The target was a LytTR family DNA-binding domain-containing protein from Bacillota, possibly just one domain of the full protein. Its binding site spanned the N-terminal loop, a short helical stretch and neighbouring strands, offering hydrophobic side chains and exposed backbone to a 125-residue nanobody.

Target sequence: MKMKLFELEEILPRKFVRVSKSAIVNVKHIYSVERNITSASLISFAGTHKQLYASRSYYKLLKLRLGERRFL

Starting nanobody: QVQLVESGGGSVQAGGSLRLSCAASGRTSSLYAMAWFRQAPGKERENVAVIILSGGRTYYAESVKGRFTISRDNAKNTVYLQMNSLKPEDTAVYYCAAIDLSFPHVNIRELFAYWGQGTQVTVSS

Folding the sequences together gives this model.
Amino acid sequence: MKMKLFELEEILPRKFVRVSKSAIVNVKHIYSVERNITSASLISFAGTHKQLYASRSYYKLLKLRLGERRFL
Amino acid sequence: QVQLVESGGGSVQAGGSLRLSCAASGRTSSLYAMAWFRQAPGKERENVAVIILSGGRTYYAESVKGRFTISRDNAKNTVYLQMNSLKPEDTAVYYCAAIDLSFPHVNIRELFAYWGQGTQVTVSS
């Protein structure tokens, strides 16, 4: 599937943030993030046992959006 | 869940126009955006246009800008694709798709969670 007409970040609400090449998360549902400075950080979600990793290069935006989430 | 049904496909000579419709039913209040995709034989399926359901912001593939218009009927759960100045290169199966953002996370490859069965558009020279 080819999507060439926009960047995903341009169309999604600000509460959604890209955390890896393959994953987008709703920061309002994040329970915790276990920071790993040298590799991927582990994201846990409220109300589920599901977990996924934020890759190192996406961590800065994730941290920013978590700091803003009460306004989102 | 959500069901999407396309209509309005058909055959037309180059330079002509067609209007596609996509009717959404089921739990449609969860939908964030609707889109048109197309797939020509032997080619990868490609996004043609997107509409954000709140506010009506639109996006278009460069190959259709100025010729195609995506729109929504505010009184119905229906999205349209007005296709003008059609070219043989527009020949494809056209699919309606929708984004549902009720999930806490989503795989980018599965961002469009719902798909119609498609409608054929054929543009002859």

All structures and outcomes were computed, with each edit's effect inferred from a predicted complex rather than measured. Residues are numbered sequentially along each chain, not by an antibody scheme.

At the start, the binder's CDR3 hydrogen-bonded backbone to backbone with target Ser22, Ile24 and Asn26. CDR1 and CDR2 lay against target Phe6 and Glu10 to Pro13, while the framework met the target's N-terminus. Each variant was made from, and compared with, the best design so far, called the working design.

The Arg57Gln variant was predicted to bind about as well as the working design, which was retained. Neither side chain at this CDR2 position made steady contact with the target, so removing the positive charge probably had little to disturb.

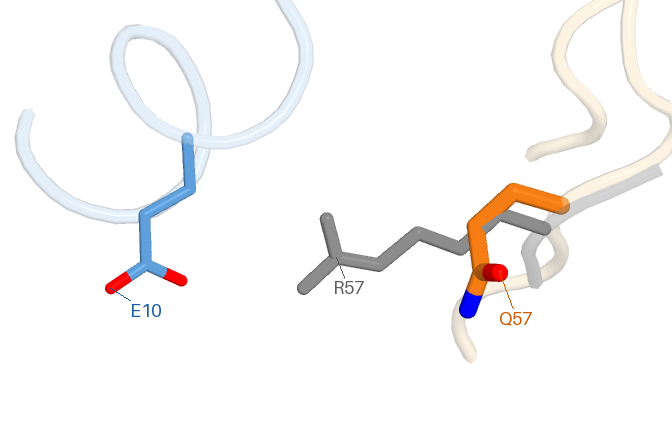
Arg57Gln near target Glu10, with the old side chain in gray, the new one in orange and target residues in blue. Here and below, any dashes link polar atoms that lie close in one sampled model; the text counts only contacts that most of the models share.

Tyr32Asp + Asn107Gln hindered predicted binding and was discarded. In CDR1, Tyr32 had hydrogen-bonded to the backbone of target Ile11 and covered Ile11, Leu12 and Pro13, whereas Asp32 met only target Phe16. Gln107 in CDR3, like the asparagine, merely grazed the target. A short, charged side chain seemed a poor substitute for the ring, although the two edits were not separated.

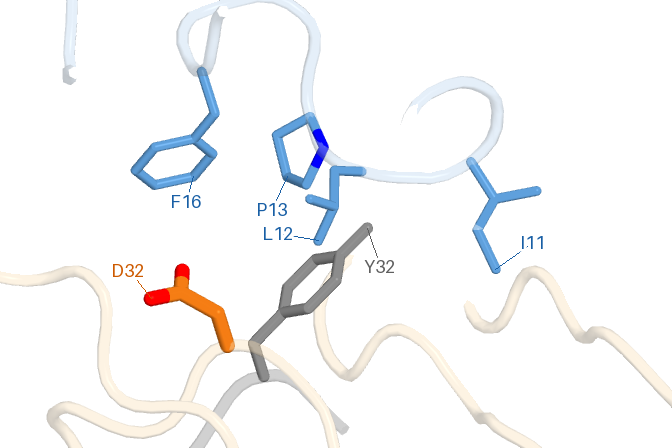
Tyr32Asp beside target Ile11, Leu12, Pro13 and Phe16.

The Val50Leu + Ile108Val variant was modelled to bind more tightly and became the working design. Leu50 in CDR2 kept the contact with target Phe6. Val108 in CDR3 still nestled against target Leu8, Ser22, Ala23 and Ile24 and kept the backbone bond to Ser22, but did not reach Arg18 in this model. Both edits resized a hydrophobic side chain, and the contacts did not reveal which helped.

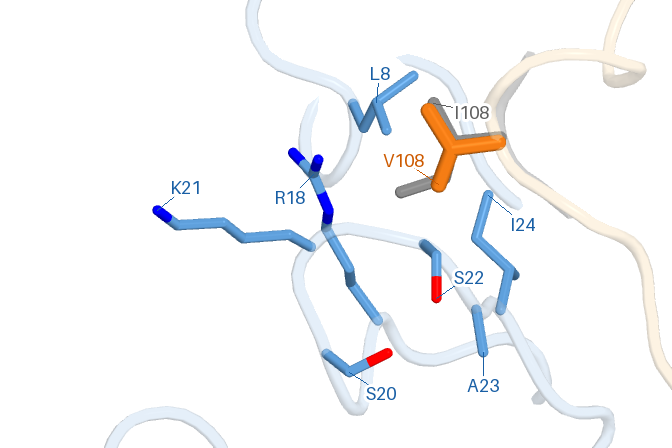
Ile108Val among target Leu8, Arg18 and Ser20 to Ile24.

Carrying Val106Leu + Asn107Pro, the binder outperformed the working design in the prediction, and both CDR3 edits were kept. Leu106 preserved the backbone bond to target Ile24 and added packing against Ile24 and Phe16. Pro107 only brushed target Ser22, but proline restricts the backbone and may have steadied the loop. The gain could not be assigned to either edit alone.

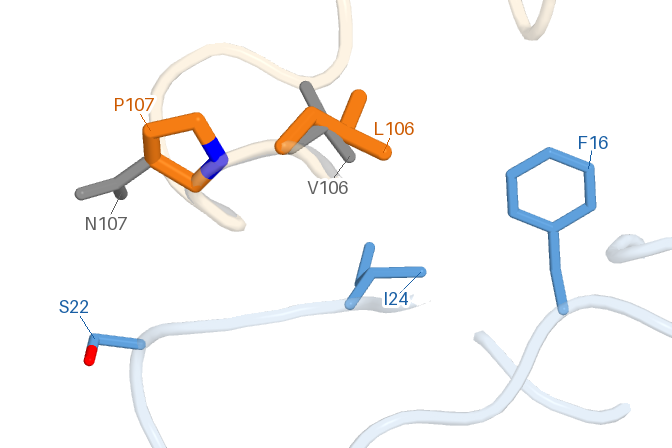
Val106Leu + Asn107Pro beside target Phe16, Ser22 and Ile24.

Between the Leu50Glu + Leu106Ser variant and the working design, the prediction strongly preferred the working design. The variant could not be placed reliably on the target, so its contacts were unknown. The leucines had rested on target Phe6, Phe16 and Ile24, nonpolar surfaces that a carboxylate and a small hydroxyl would be expected to suit poorly.

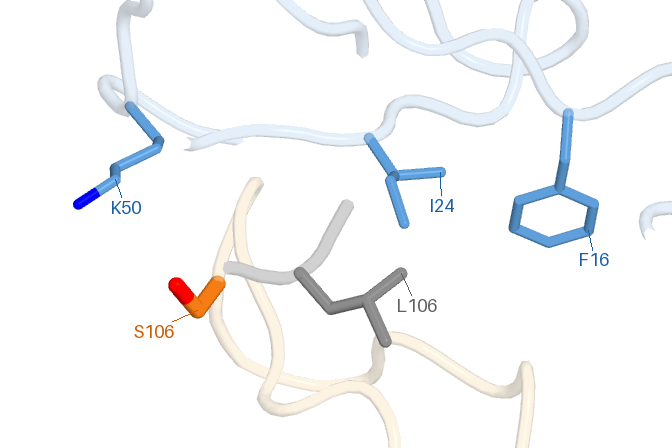
Leu106Ser, laid onto the earlier design's pose, near target Phe16, Ile24 and Lys50.

The Tyr59Met variant was computed to bind better and became the working design. In CDR2, Tyr59 had touched target Leu5, Phe6 and Ile11 and hydrogen-bonded to the backbone of Glu10. Met59 gave up that bond and the Leu5 contact, packing instead against target Phe6, Glu10 and Ile11. A flexible, nonpolar chain may have fitted this surface better than a rigid ring.

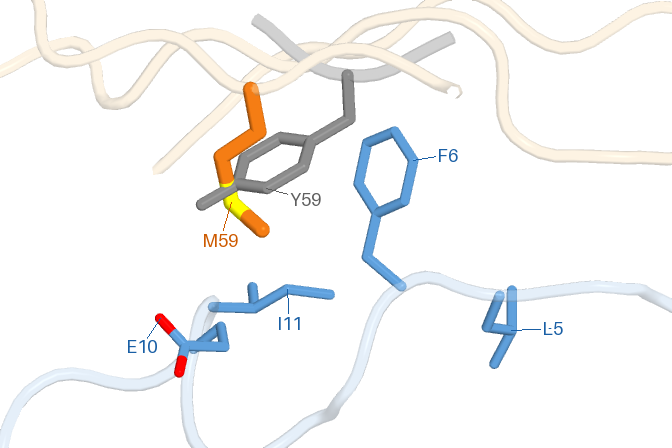
Tyr59Met beside target Leu5, Phe6, Glu10 and Ile11.

Leu106Ile + Val108Pro lowered predicted binding and was not adopted. Ile106 kept its backbone bond to target Ile24 but stopped packing against Phe16 and Ile24. Pro108 gained target Lys21 while losing Leu8 and the backbone bond to Ser22. Proline has no amide hydrogen to donate, which plausibly explained the missing bond.

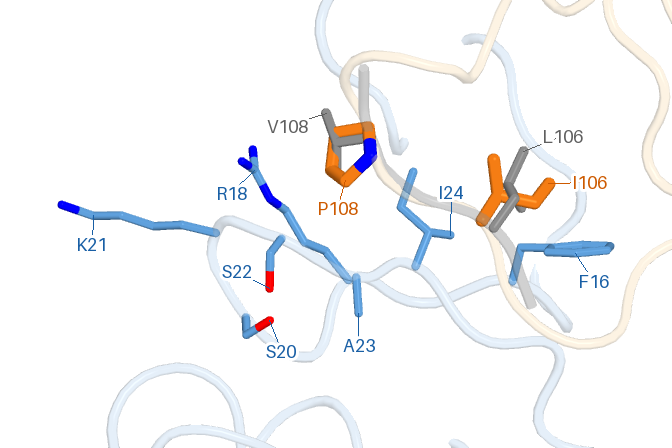
Leu106Ile + Val108Pro near target Phe16, Arg18 and Ser20 to Ile24.

The complex with the Leu106Asn + Val108Leu variant was predicted to be far weaker, so the working design stood. Leu108 reproduced all of the valine's contacts, and Asn106 held on to target Ile24 but lost Phe16. So small a change in contacts hardly explained the drop. A polar amide on a hydrophobic surface, or crowding by the larger Leu108, might have contributed.

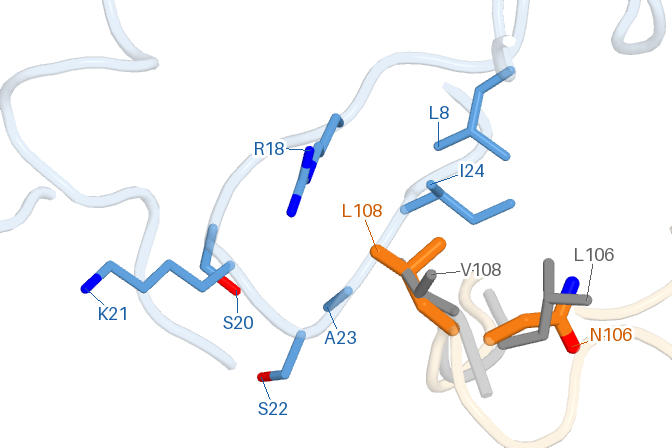
The Val108Leu edit of Leu106Asn + Val108Leu, among target Leu8, Arg18 and Ser20 to Ile24.

With Arg57Gly, the binder roughly matched the working design in predicted binding, and the arginine stayed. By now Arg57 was hydrogen-bonding to the backbone of target Glu10, while glycine made no lasting contact. That bond was apparently dispensable, or was offset by a new one from binder Asn47 to the backbone of target Phe6.

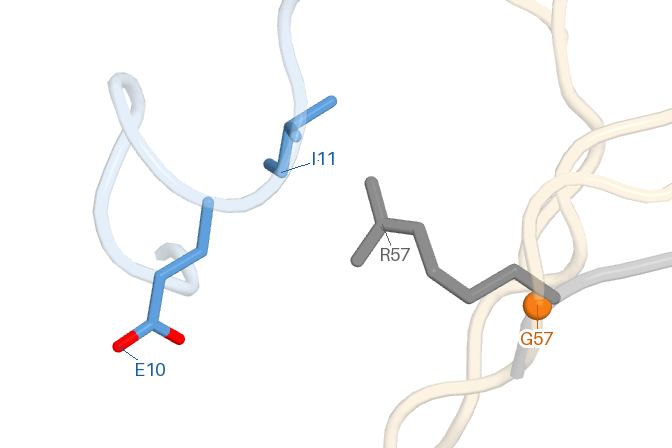
Arg57Gly near target Glu10 and Ile11.

Of the Leu106Ile variant and the working design, neither was clearly the better predicted binder, so leucine remained. Ile106 again kept the backbone bond to target Ile24 and lost the packing against Phe16 and Ile24. That packing was therefore probably not essential, provided the residue stayed hydrophobic. The result also pointed to Val108Pro as the costly half of the earlier pair.

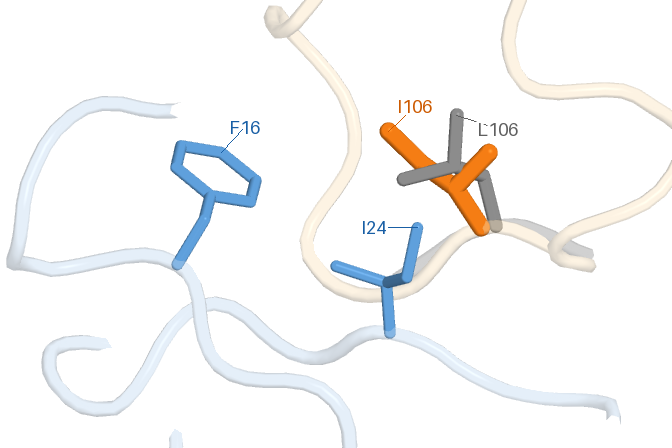
Leu106Ile beside target Phe16 and Ile24.

The Leu50Ile + Val108Asp variant was judged far worse in predicted binding and was dropped. Leu50 had come to touch both Phe6 and Ile11 of the target, but Ile50 reached only Phe6. Asp108 formed a salt bridge with target Arg18 and kept the Ser22 backbone bond, yet lost Ala23 and Ile24. Stripping water from a carboxylate in this largely nonpolar pocket may have cost more than the salt bridge repaid.

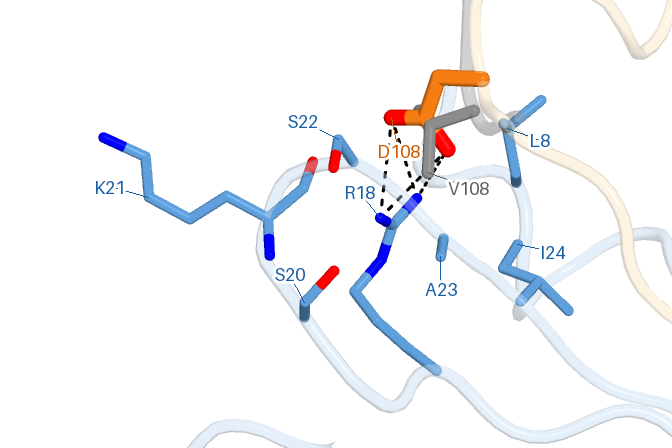
Val108Asp among target Leu8, Arg18 and Ser20 to Ile24.

Arg109Pro sharply hindered predicted binding and was rejected. Neither residue at this CDR3 position touched the target consistently, so direct contacts offered no explanation. Proline may have strained the loop next to binder Val108, which lost its contact with target Arg18.

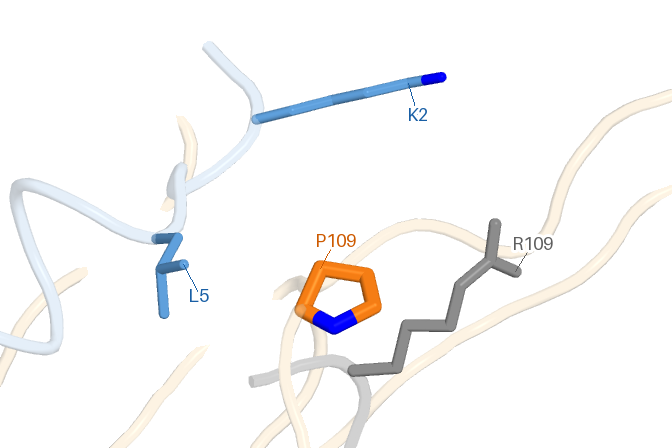
Arg109Pro near target Lys2 and Leu5.

The Tyr32Thr + Pro107Leu variant was modelled to bind far less tightly and was set aside. Thr32 retained only target Pro13, losing both the packing and the hydrogen bond at Ile11. Leu107 skimmed target Ser22 and Ala23, adding little in exchange for proline's rigidity. Binder Leu101 also lost target Leu12, and binder Leu106 lost target Phe16, suggesting a wider loosening to which either edit could have contributed.

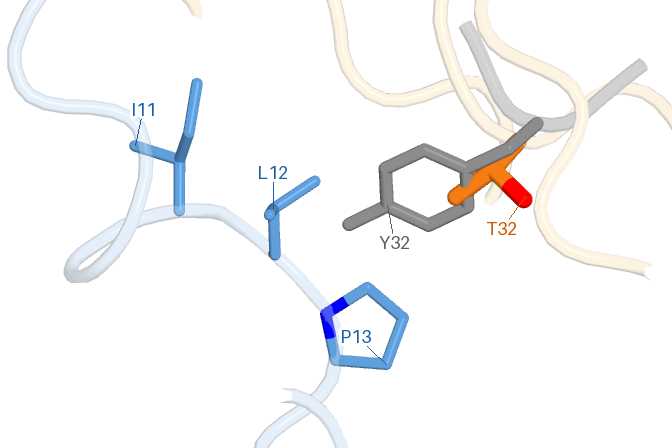
Tyr32Thr beside target Ile11, Leu12 and Pro13.

Bearing Tyr32Trp + Leu101Met, the binder underperformed the working design in the prediction, and neither edit was kept. Trp32 maintained the bond to the backbone of target Ile11 and the contact with Pro13, but no longer packed against Ile11. Met101 in CDR3 touched target Leu12, Pro13 and Phe16, just as leucine had. The bulkier ring may have sat less well, though the contacts left the cause uncertain.

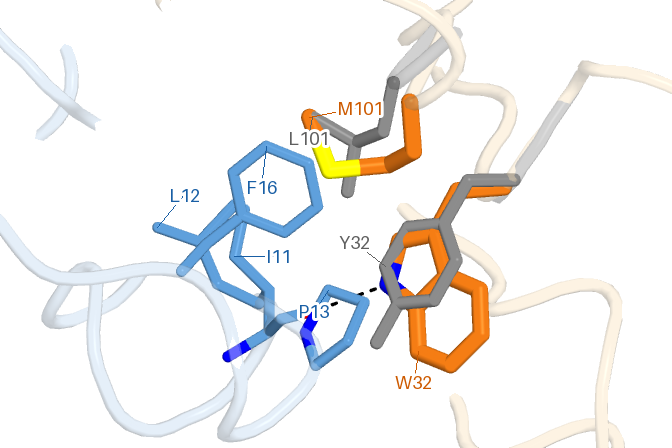
Tyr32Trp + Leu101Met beside target Ile11, Leu12, Pro13 and Phe16.

Set against the Leu101Tyr + Phe112Tyr variant, the working design was by far the better predicted binder and was retained. Tyr101 kept target Phe16 but lost Leu12 and Pro13, and binder Leu106 lost its packing too. Tyr112 in CDR3 met target Leu5 as the phenylalanine had. The changes suggested that a ring fitted poorly at position 101, although a penalty from the new hydroxyl at 112 could not be excluded.

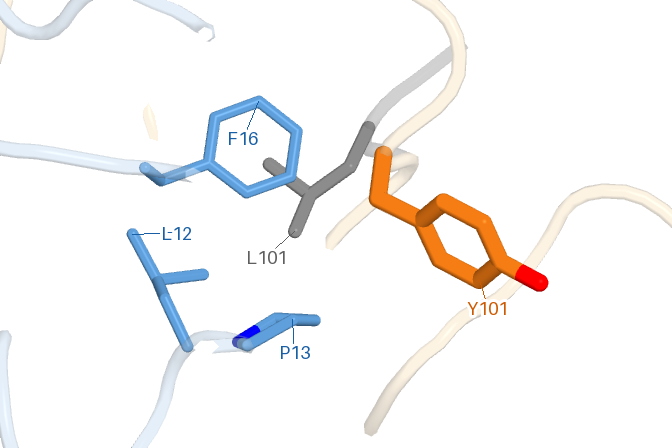
Leu101Tyr beside target Leu12, Pro13 and Phe16.

The Tyr32Trp variant was computed to bind worse, leaving the working design unchanged. This time Trp32 covered target Ile11, Leu12 and Pro13 but made no hydrogen bond to the Ile11 backbone. In neither model had tryptophan both packed against and bonded to Ile11, as tyrosine did. This edit alone could thus have accounted for the loss seen alongside Leu101Met.

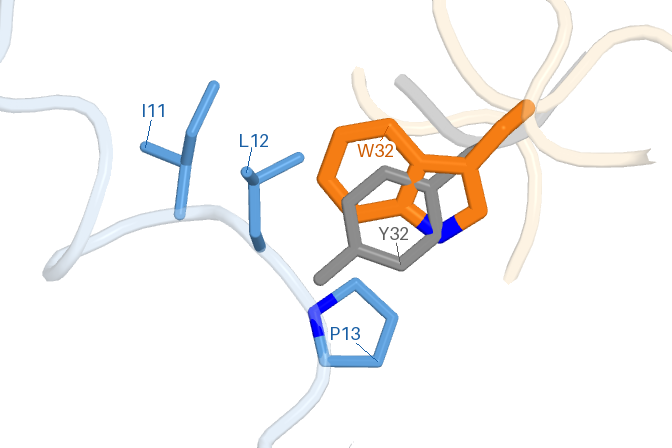
Tyr32Trp beside target Ile11, Leu12 and Pro13.

Pro107Leu + Val108Asp greatly weakened predicted binding and was not carried forward. Leu107 again made only glancing contact, and Asp108 again paired with target Arg18 while losing Ala23 and Ile24. Both variants containing this aspartate had fared very poorly, consistent with a pocket that preferred a nonpolar occupant, though each carried a second edit.

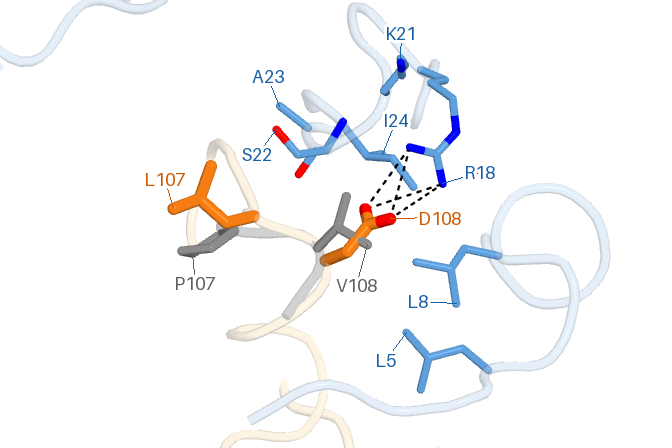
Pro107Leu + Val108Asp near target Leu5, Leu8, Arg18 and Lys21 to Ile24.

The complex with the Pro104Asn + Val108Gly variant was predicted to be much weaker, and the working design was kept. Asn104 in CDR3 still touched target His29 but lost the backbone bond to Asn26. Gly108 left the pocket empty and only grazed target Ser22, without the backbone bond. Both edits also allowed more flexibility, so the loop had probably loosened at both ends of its pairing with the target.

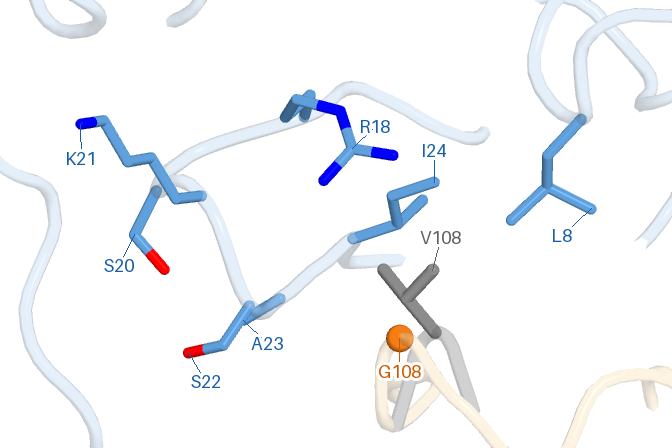
Val108Gly among target Leu8, Arg18 and Ser20 to Ile24.

With Tyr32Glu + Phe112Tyr, the binder fell far short of the working design in predicted binding, and the variant was discarded. No dependable model of the complex emerged, so new contacts could not be read. Glu32 replaced the ring that had covered target Ile11 and Pro13 with a charge, and Tyr112 added a hydroxyl to the ring that had met target Leu5. Either could have been unfavorable.

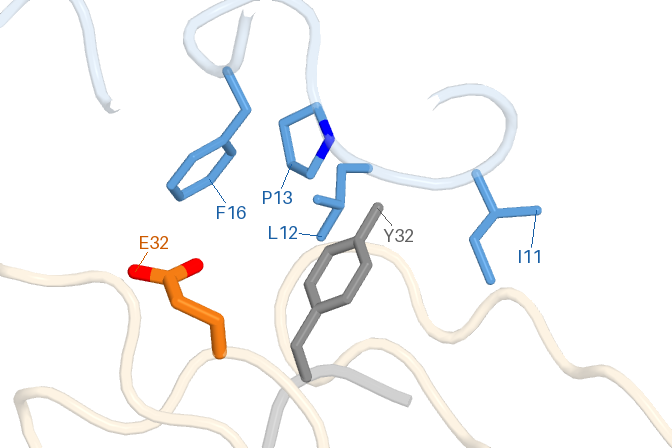
Tyr32Glu near target Ile11, Leu12, Pro13 and Phe16.

The best design overall carried Val50Leu + Tyr59Met + Val106Leu + Asn107Pro + Ile108Val. It was predicted to bind far better than the starting nanobody, with a confidently modelled interface.

Final nanobody: QVQLVESGGGSVQAGGSLRLSCAASGRTSSLYAMAWFRQAPGKERENVALIILSGGRTMYAESVKGRFTISRDNAKNTVYLQMNSLKPEDTAVYYCAAIDLSFPHLPVRELFAYWGQGTQVTVSS

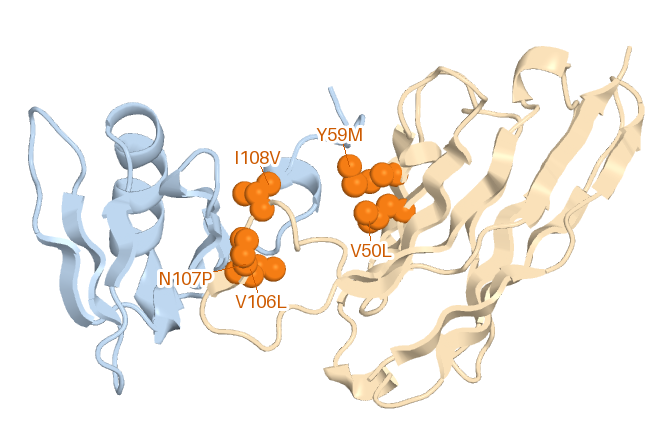
The final complex, with the target in pale blue, the binder in pale orange and side chains that differ from the start as orange spheres.

The predictions favored a CDR3 whose positions 104, 106 and 108 bonded to the backbone of target Asn26, Ile24 and Ser22. The best arrangement had prolines at 104 and 107, leucine or isoleucine at 106, and a compact valine at 108 beside target Leu8, Ala23 and Ile24. Binder His105, against target Val25, Phe45 and Leu52, and the framework contacts with the N-terminus also formed part of the interface but were never edited.

Around the target's helical stretch, the predictions favored tyrosine at binder position 32, supplying both packing and a hydrogen bond at target Ile11. They also favored nonpolar side chains elsewhere: binder Leu50 and Met59 on target Phe6 and Ile11, Leu101 on target Leu12, Pro13 and Phe16, and Phe112 on target Leu5. Position 57 tolerated change. The features to avoid were tryptophan at 32, proline at 109 and probably at 108, and, on the evidence of paired edits, small, polar or charged replacements on these hydrophobic surfaces, even when a salt bridge was on offer.